# Lab notebook: a nanobody against an ester cyclase

The target was an ester cyclase from a Chloroflexota bacterium; the chain used may be one domain of it.

Target sequence: MSIELNKTITRRYFEELWNKSNAALIPDLVAADVTGHVFEGGEQIVQGAELLKQRVGNLRQVYSNANFRVEDQIAEGDRVVVRWTLNATNTGDLMGRKATGKNIAVTGTNTFRIANGKIAEIWVNADDLAELKQLGVSTIQ

The binder was a nanobody, a single antibody domain that reaches its target mainly through three loops, CDR1 to CDR3. Residues are numbered sequentially along each chain shown, not by an antibody scheme.

Starting nanobody: QVQLQESGGGLVQAGGSLRLSCAASGNIGFFYGMGWYRQAPGKEREFVAAIFRVGATFYADSVKGRFTISRDNAKNTVYLQMNSLKPEDTAVYYCASDNGVYWGQGTQVTVSS

Computed backbone of the complex, before any changes:
């Protein structure tokens, strides 16, 4: 509908769904067949709201107090771009690597396509190198 | 759902090399990482190596310098190159994803002296 309604949906995606681990909101905010494009050493496709639900929960397995701060939103047509900062603490193990207790701050952007009042497509670019450096990882293949 | 299929196991003499492959099917982002665990007879399953997003790698101390994990994102496949194998490396090797949520069926590696 309006770009202001679209920006409300995308703000709730971070502040309510991710920041509060409130997966019950997924049907209200996100299309069941949502497509996510995650760029980390090449494009990865995350297909469907059920996989998104698992990813929301898994963030908290590794990072406590994870909080996305919405820094800015720009909208045109059915698109919203959100600039964000993630702050979190590494309190959970990552595969065989023990938790470090370190705080991280990572910046990134999401581009959203809104259809029928719900997020239909997401493109994510994040500063993954900053995350790894803050966790003390020195080897990247 | 994610399905993991291991291959490349077998019998090798001590000092030899093997390369394990794990092909993942389904829609996975490497957000959760993929890796290898192993279980020797009568022992608990133990971590071997993992590759995380953007290619960050982690290794158990017992395999550092001998084993190398890598991946091919286009094929959704993770590899474990195992060099300088020892009889102590004999185990069933399991591919795992999502911090151990998904597991393959396992592939036997036997290192003879």
């Amino acid at each position: 509908m309006s770009i202001e309604l679209n920006k409300t949906i995308t703000r709730r995606y971070f502040e309510e769904l991710w920041n509060k681990s409130n997966a019950a909101l997924i049907p209200d905010l996100v299309a069941a067949d949502v497509t996510g494009h995650v760029f980390e050493g090449g494009e990865q496709i995350v297909q469907g709201a059920e996989l998104l639900k698992q990813r929301v929960g898994n963030l908290r397995q590794v990072y406590s107090n994870a909080n996305f701060r919405v820094e800015d939103q720009i909208a045109e047509g059915d698109r919203v771009v959100v600039r964000w900062t993630l702050n979190a603490t590494n309190t959970g193990d990552l595969m065989g690597r023990k938790a470090t207790g370190k705080n991280i701050a990572v910046t990134g952007t999401n581009t959203f396509r809104i259809a029928n009042g719900k997020i239909a497509e997401i493109w994510v670019n994040a500063d993954d190198l900053a995350e790894l450096k803050q966790l003390g990882v020195s080897t990247i293949q | 759902q994610v399905q993991l299929q291991e291959s490349g196991g077998g019998l090798v003499q001590a000092g030899g090399s093997l390369r394990l492959s794990c092909a993942a099917s389904g829609n996975i982002g490497f957000f959760y990482g993929m890796g290898w665990y192993r279980q020797a007879p009568g022992k608990e399953r133990e971590f071997v190596a993992a590759i995380f997003r953007v290619g960050a790698t982690f290794y158990a101390d017992s395999v550092k310098g001998r084993f190398t994990i890598s991946r091919d994102n286009a094929k959704n496949t993770v590899y474990l190159q195992m060099n300088s194998l020892k009889p102590e490396d004999t185990a069933v090797y399991y591919c795992a994803s999502d911090n151990g949520v998904y597991w393959g069926q396992g592939t036997q590696v036997t290192v003879s002296s």

The site combined an apolar surface, including the target's Leu59, Leu94, Met95 and Leu132, with charged residues such as Arg55, Asp128 and Glu131. In the starting model, binder Phe52 lay against Leu94 and Leu132, Arg53 paired with Glu131, and Tyr32 rested on Asn58. Structures and binding outcomes alike were computed, and nothing here has been measured.

Each round tested replacements on the parent, the best design so far.

## 1. Round 1: G29A/G33N

The replacements G29A and G33N, both in CDR1, brought a large predicted loss, so the parent stayed. Gly29 had made a backbone hydrogen bond to target Arg55, while Gly33 had only grazed Met95. The model found no placement it could trust for the variant, so the contacts cannot say which change did the harm.

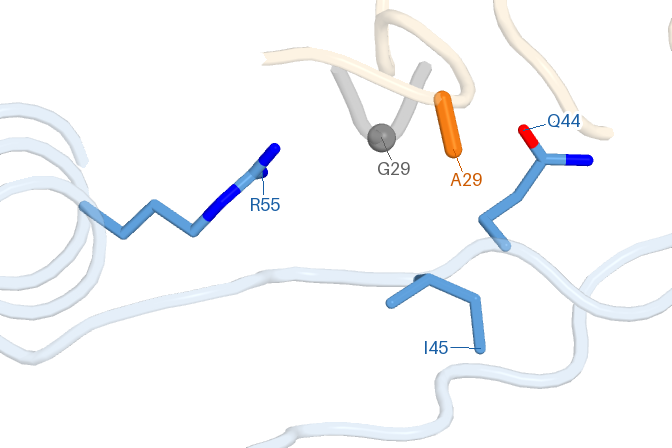
Close-up of G29A, the variant laid onto the earlier design's pose, with the old side chain gray, the new one orange and target residues Gln44, Ile45 and Arg55 blue. Each close-up shows one of several predicted models, with close polar atoms joined by dashes; the text goes by what most predictions agree on, which may be fewer bonds.

## 2. Round 2: Y32W/F58Y/V101I

Y32W in CDR1, F58Y in CDR2 and V101I in CDR3 were together superior by the score, and the trio became the new parent. Tyr32 had touched only Asn58; Trp32 also reached Leu59, Val62, Leu94 and Met95 and hydrogen-bonded to Glu131. Tyr58 kept Arg97 but lost Val137, and Ile101 gained Asn58. The broader aromatic surface of Trp32 probably suited this apolar patch, though the round did not separate the three.

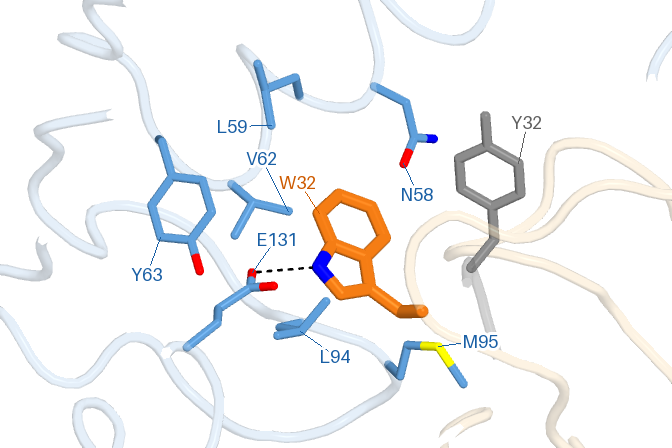
Close-up of Y32W, the old binder laid onto the new pose, with target residues Asn58, Leu59, Val62, Tyr63, Leu94, Met95 and Glu131.

## 3. Round 3: G33R/R53F/Y58F

With G33R, R53F and Y58F, binding was predicted to diminish greatly, and the parent was kept. Arg53 in CDR2 had formed a salt bridge with target Asp128, which phenylalanine cannot do. Tyr58 had rested on Arg97, and Gly33 had sat close to Met95 with little contact. Losing the charge pair may have contributed, but again no reliable pose emerged to show it.

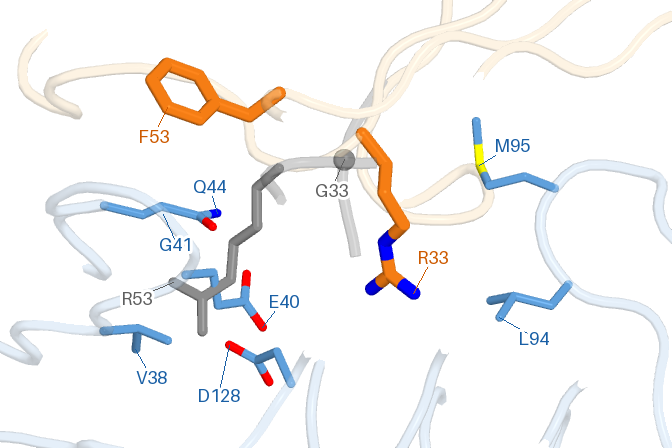
Close-up of R53F and G33R, with target residues Val38, Glu40, Gly41, Gln44, Leu94, Met95 and Asp128.

## 4. Round 4: F30G/M34T

F30G and M34T, both in CDR1, gave a predicted gain and were carried forward. Phe30 had made a backbone hydrogen bond to target Gln44; Gly30 gave that up and merely brushed Val38 and Ile45. Position 34 skimmed Met95 before and after. Elsewhere, Ile101 added contact with Arg55, and Gly55 formed a backbone hydrogen bond with Gln141. The direct contacts do not clearly explain the improvement.

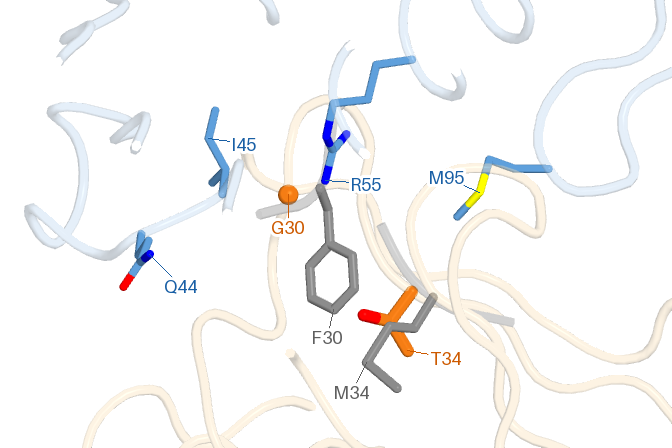
Close-up of F30G and M34T, with target residues Gln44, Ile45, Arg55 and Met95.

## 5. Round 5: G33R/D98Y

G33R returned, now beside D98Y in CDR3, and the pair was far inferior by the score; the parent did not change. Asp98 had formed a salt bridge with target Arg55 and a backbone hydrogen bond to Asn58. Tyrosine lacks the negative charge that pairing needs, a plausible part of the loss. The variant's pose was too uncertain to divide the blame.

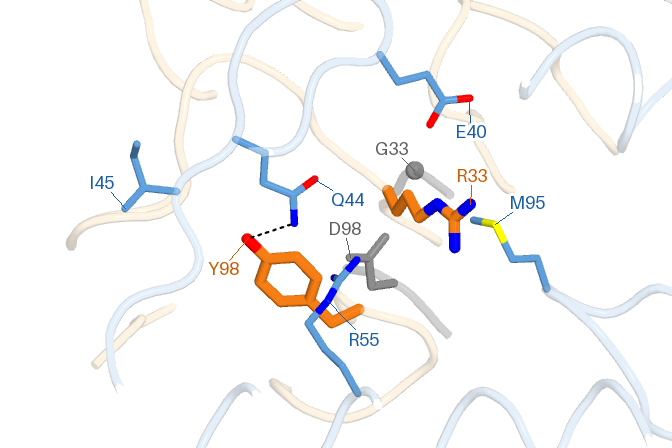
Close-up of D98Y and G33R, with target residues Glu40, Gln44, Ile45, Arg55 and Met95.

## 6. Round 6: R53L/T57G/I101G

R53L and T57G in CDR2, with I101G in CDR3, produced a predicted loss, and the parent held. Arg53 had paired with target Glu40 and Asp128; Leu53 touched Glu40 and Gln44 without any salt bridge. Ile101 had packed against Arg55 and Asn58, whereas Gly101 made only slight contact. Thr57 had been peripheral already. Missing charge at 53 and missing side chain at 101 both fit the result, but neither was isolated.

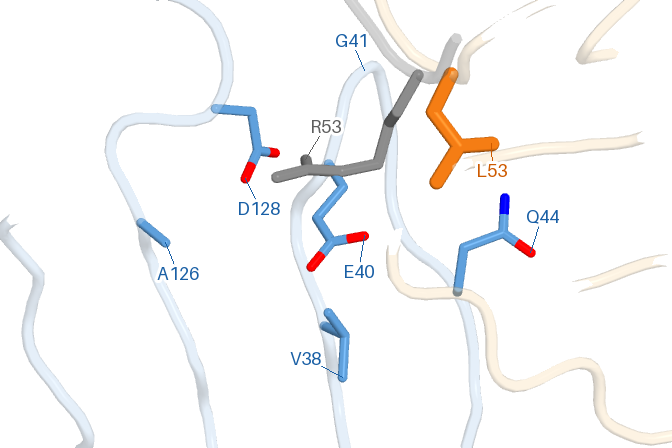
Close-up of R53L, with target residues Val38, Glu40, Gly41, Gln44, Ala126 and Asp128.

## 7. Round 7: A56V/Y102R

A56V in CDR2 and Y102R in CDR3 were predicted to boost binding, and both entered the parent. Ala56 had touched its neighbors only lightly; Val56 packed on target Leu132 and Ile140. Arg102 kept the contact with Leu51 that Tyr102 had made. The added apolar bulk at 56 is a reasonable explanation, though the two replacements were tested only together.

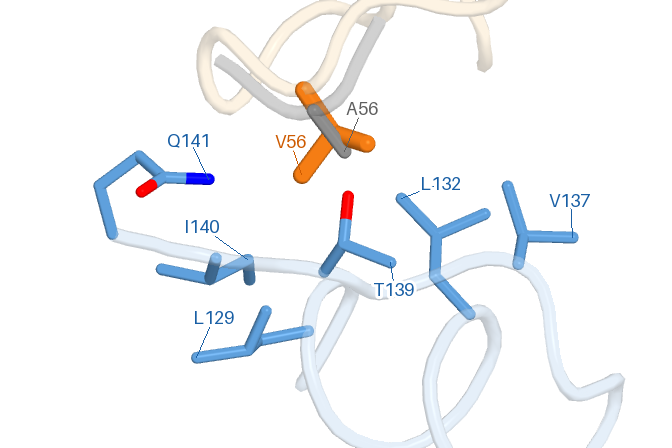
Close-up of A56V, with target residues Leu129, Leu132, Val137, Thr139, Ile140 and Gln141.

## 8. Round 8: G29F/I101L

G29F in CDR1 and I101L in CDR3 left the prediction about level, so the parent remained. Phe29 packed on target Gln44, where Gly29 had made only slight contact with Glu43. Leu101 kept Gln54 and Asn58, gained Leu51 and lost Arg55. Leucine and isoleucine are similar in size and both apolar, which may be why little changed.

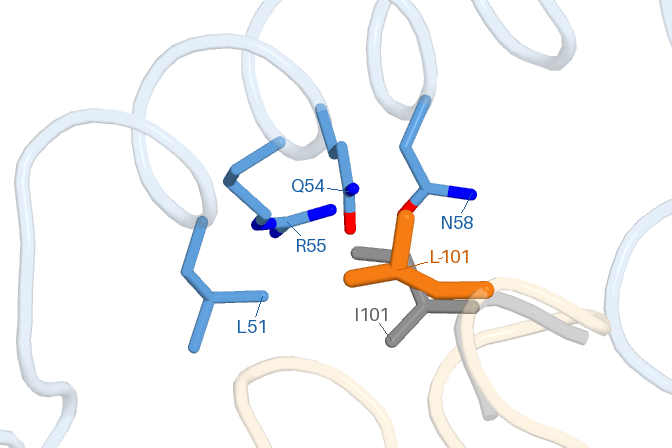
Close-up of I101L, with target residues Leu51, Gln54, Arg55 and Asn58.

## 9. Round 9: N27Q/I101H

N27Q in CDR1 and I101H in CDR3 were inferior by the score, and the parent stood. The side chain of Asn27 had hydrogen-bonded to the backbone of target Gln44; Gln27 still packed there but lacked that bond. His101 gained a hydrogen bond to Asn58 but lost Arg55, and Asp98 lost its salt bridge with Arg55. Those lost polar links probably outweighed the new one.

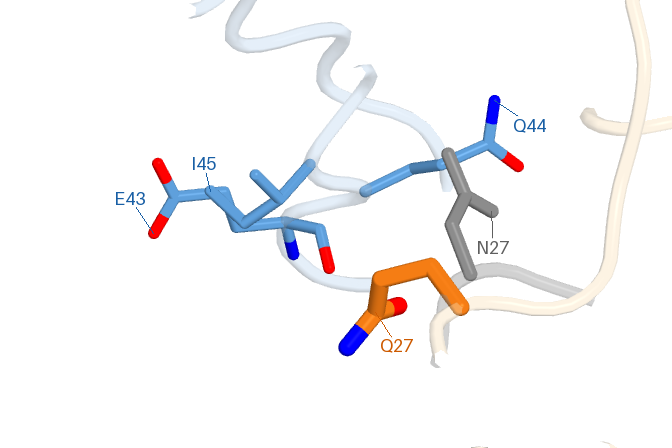
Close-up of N27Q, with target residues Glu43, Gln44 and Ile45.

## 10. Round 10: N27S/T34Y/N99H

N27S and T34Y in CDR1, with N99H in CDR3, gave a predicted loss; the parent was retained. Ser27 lost the hydrogen bond to the Gln44 backbone. Asn99 had hydrogen-bonded to the backbone of target Asp93 and Met95, and His99 bonded to Asn58 and Gln61 instead. Tyr34 still made only faint contact. Asp98 also lost its pairing with Arg55, so the exchange of polar partners looks unfavorable overall.

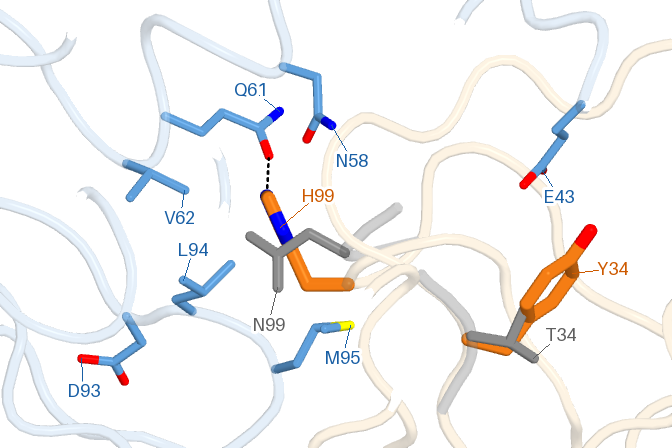
Close-up of N99H and T34Y, with target residues Glu43, Asn58, Gln61, Val62, Asp93, Leu94 and Met95.

## 11. Round 11: N27D/I51F

N27D in CDR1 and I51F in CDR2 were predicted to diminish binding, and the parent was unchanged. Asp27 packed on target Ile45, Gln47 and Leu51, but the hydrogen bond to the Gln44 backbone was gone, a likely cost. Ile51 had barely met Met95, and Phe51 had no steady contact, so its share is unclear.

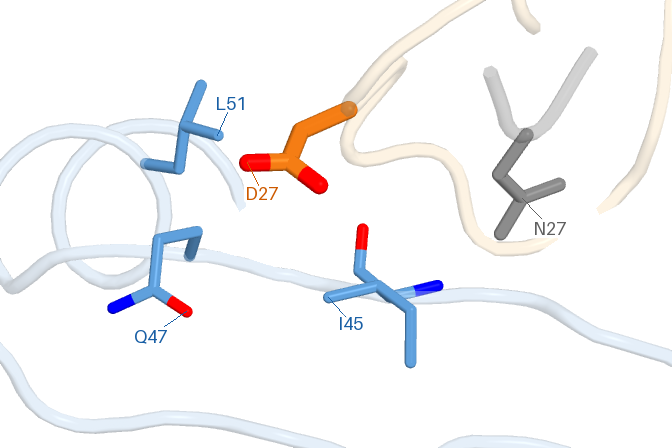
Close-up of N27D, the old binder laid onto the new pose, with target residues Ile45, Gln47 and Leu51.

## 12. Round 12: F52W/Y58W/D98W

Three tryptophans, F52W and Y58W in CDR2 and D98W in CDR3, brought a large predicted loss, leaving the parent in place. Trp52 kept target Leu94 and Leu132 but lost Met95 and Val137. Trp58 gained contacts with Leu94 and Met95, while Trp98 packed on Arg55 without the salt bridge. The whole pose shifted, and Trp32 lost its hydrogen bond to Glu131. Removing the charge at 98 probably hurt, but the bundle hides each share.

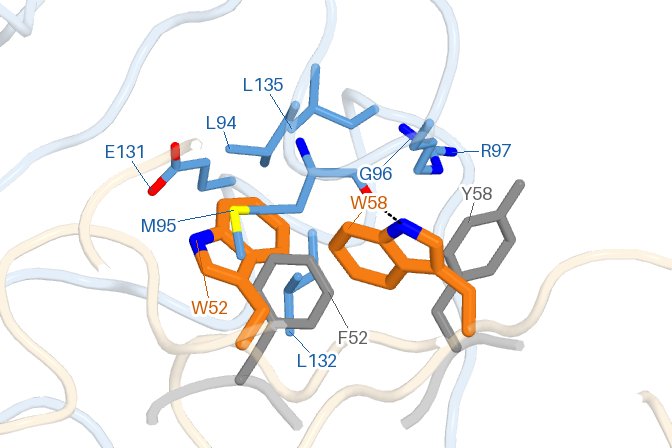
Close-up of F52W and Y58W, with target residues Leu94, Met95, Gly96, Arg97, Glu131, Leu132 and Leu135.

## 13. Round 13: F31L/W32L

F31L and W32L, neighbors in CDR1, were far inferior by the score, and the parent persisted. Phe31 had packed on target Ile45, a contact Leu31 lost. Trp32 had covered Asn58, Leu59, Val62 and Leu94 and hydrogen-bonded to Glu131; Leu32 kept only Leu94. A smaller side chain with no polar group probably could not replace tryptophan there.

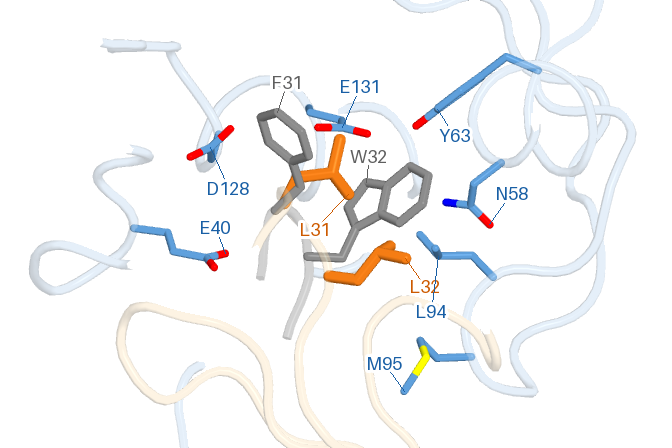
Close-up of W32L and F31L, with target residues Glu40, Asn58, Tyr63, Leu94, Met95, Asp128 and Glu131.

## 14. Round 14: I101T/R102K

I101T and R102K, both in CDR3, resulted in a predicted loss, so the parent continued. Thr101 hydrogen-bonded to target Asn58 and packed on Gln54, but no longer on Arg55. Lys102 only skimmed Leu51, where Arg102 had packed. Asp98 lost its links to Arg55 and Asn58 as well. Reduced apolar contact at 101 may have mattered.

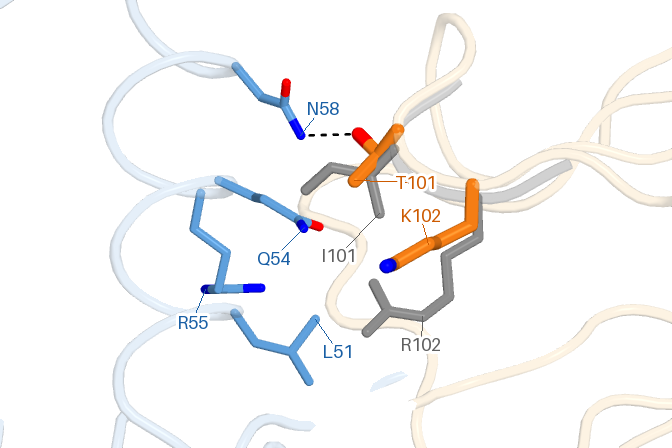
Close-up of I101T and R102K, with target residues Leu51, Gln54, Arg55 and Asn58.

## 15. Round 15: N27K/W32Y

N27K and W32Y in CDR1 were predicted to diminish binding severely, and the parent stayed. Lys27 made slight contact with target Glu43 and lost the hydrogen bond to the Gln44 backbone. Tyr32 packed on Leu94 and Met95 but lost Asn58, Leu59, Val62 and the hydrogen bond to Glu131. Tyrosine's smaller aromatic surface is a likely factor.

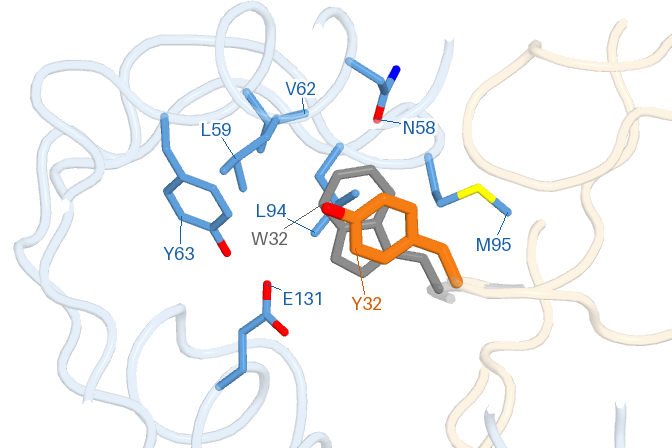
Close-up of W32Y, with target residues Asn58, Leu59, Val62, Tyr63, Leu94, Met95 and Glu131.

## 16. Round 16: F52V/V56L

F52V and V56L, both in CDR2, caused a large predicted loss, and the parent was kept. Phe52 had spanned target Leu94, Met95, Leu132 and Val137; Val52 held only Met95. Leu56 exchanged Leu132 and Ile140 for Val137. Valine's smaller apolar surface at 52 probably left much of the patch uncovered.

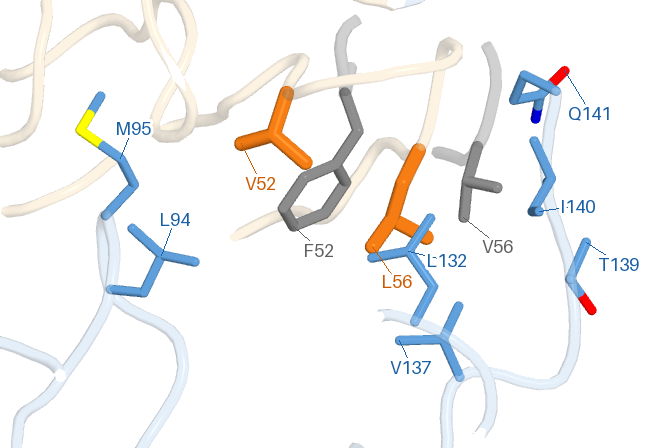
Close-up of V56L and F52V, with target residues Leu94, Met95, Leu132, Val137, Thr139, Ile140 and Gln141.

## Final design

The best design was the parent set in round 7, carrying F30G, Y32W, M34T, A56V, F58Y, V101I and Y102R. It was predicted to be far superior to the start, with moderate confidence in its modelled interface.

Final nanobody: QVQLQESGGGLVQAGGSLRLSCAASGNIGGFWGTGWYRQAPGKEREFVAAIFRVGVTYYADSVKGRFTISRDNAKNTVYLQMNSLKPEDTAVYYCASDNGIRWGQGTQVTVSS

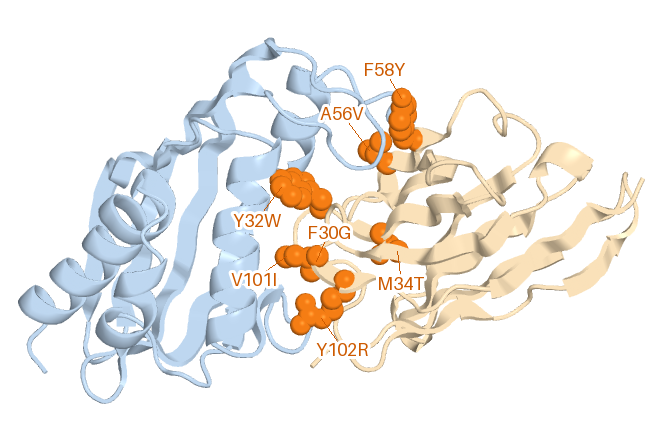
The whole final complex, target pale blue and binder pale orange, with the side chains that differ from the start as orange spheres.

## What this target wants from a binder

The predictions favored a large aromatic side chain at binder position 32. Tryptophan covered target Asn58, Leu59, Val62 and Leu94 and bonded to Glu131; rounds with tyrosine or leucine there fell far behind, though each had a companion. Phenylalanine at 52 was favored over tryptophan or valine for the patch from Leu94 to Val137, with the same caution. Valine at 56 suited Leu132 and Ile140.

Charge appeared to matter at two places: arginine at 53 facing Asp128, and aspartate at 98 facing Arg55. Every round that removed either one lost ground. Asparagine was favored at 27 and 99, where its side chain bonded to target backbone; glutamine, serine, aspartate and lysine at 27 all came with losses. At 101, isoleucine or leucine seemed preferable to glycine, histidine or threonine.

The predictions advise against filling Gly33, since every attempt went with a large loss, although never alone. Position 29 was less clear: alanine appeared in a failed pair, phenylalanine in a neutral one. Since no replacement was tested singly, these preferences remain provisional.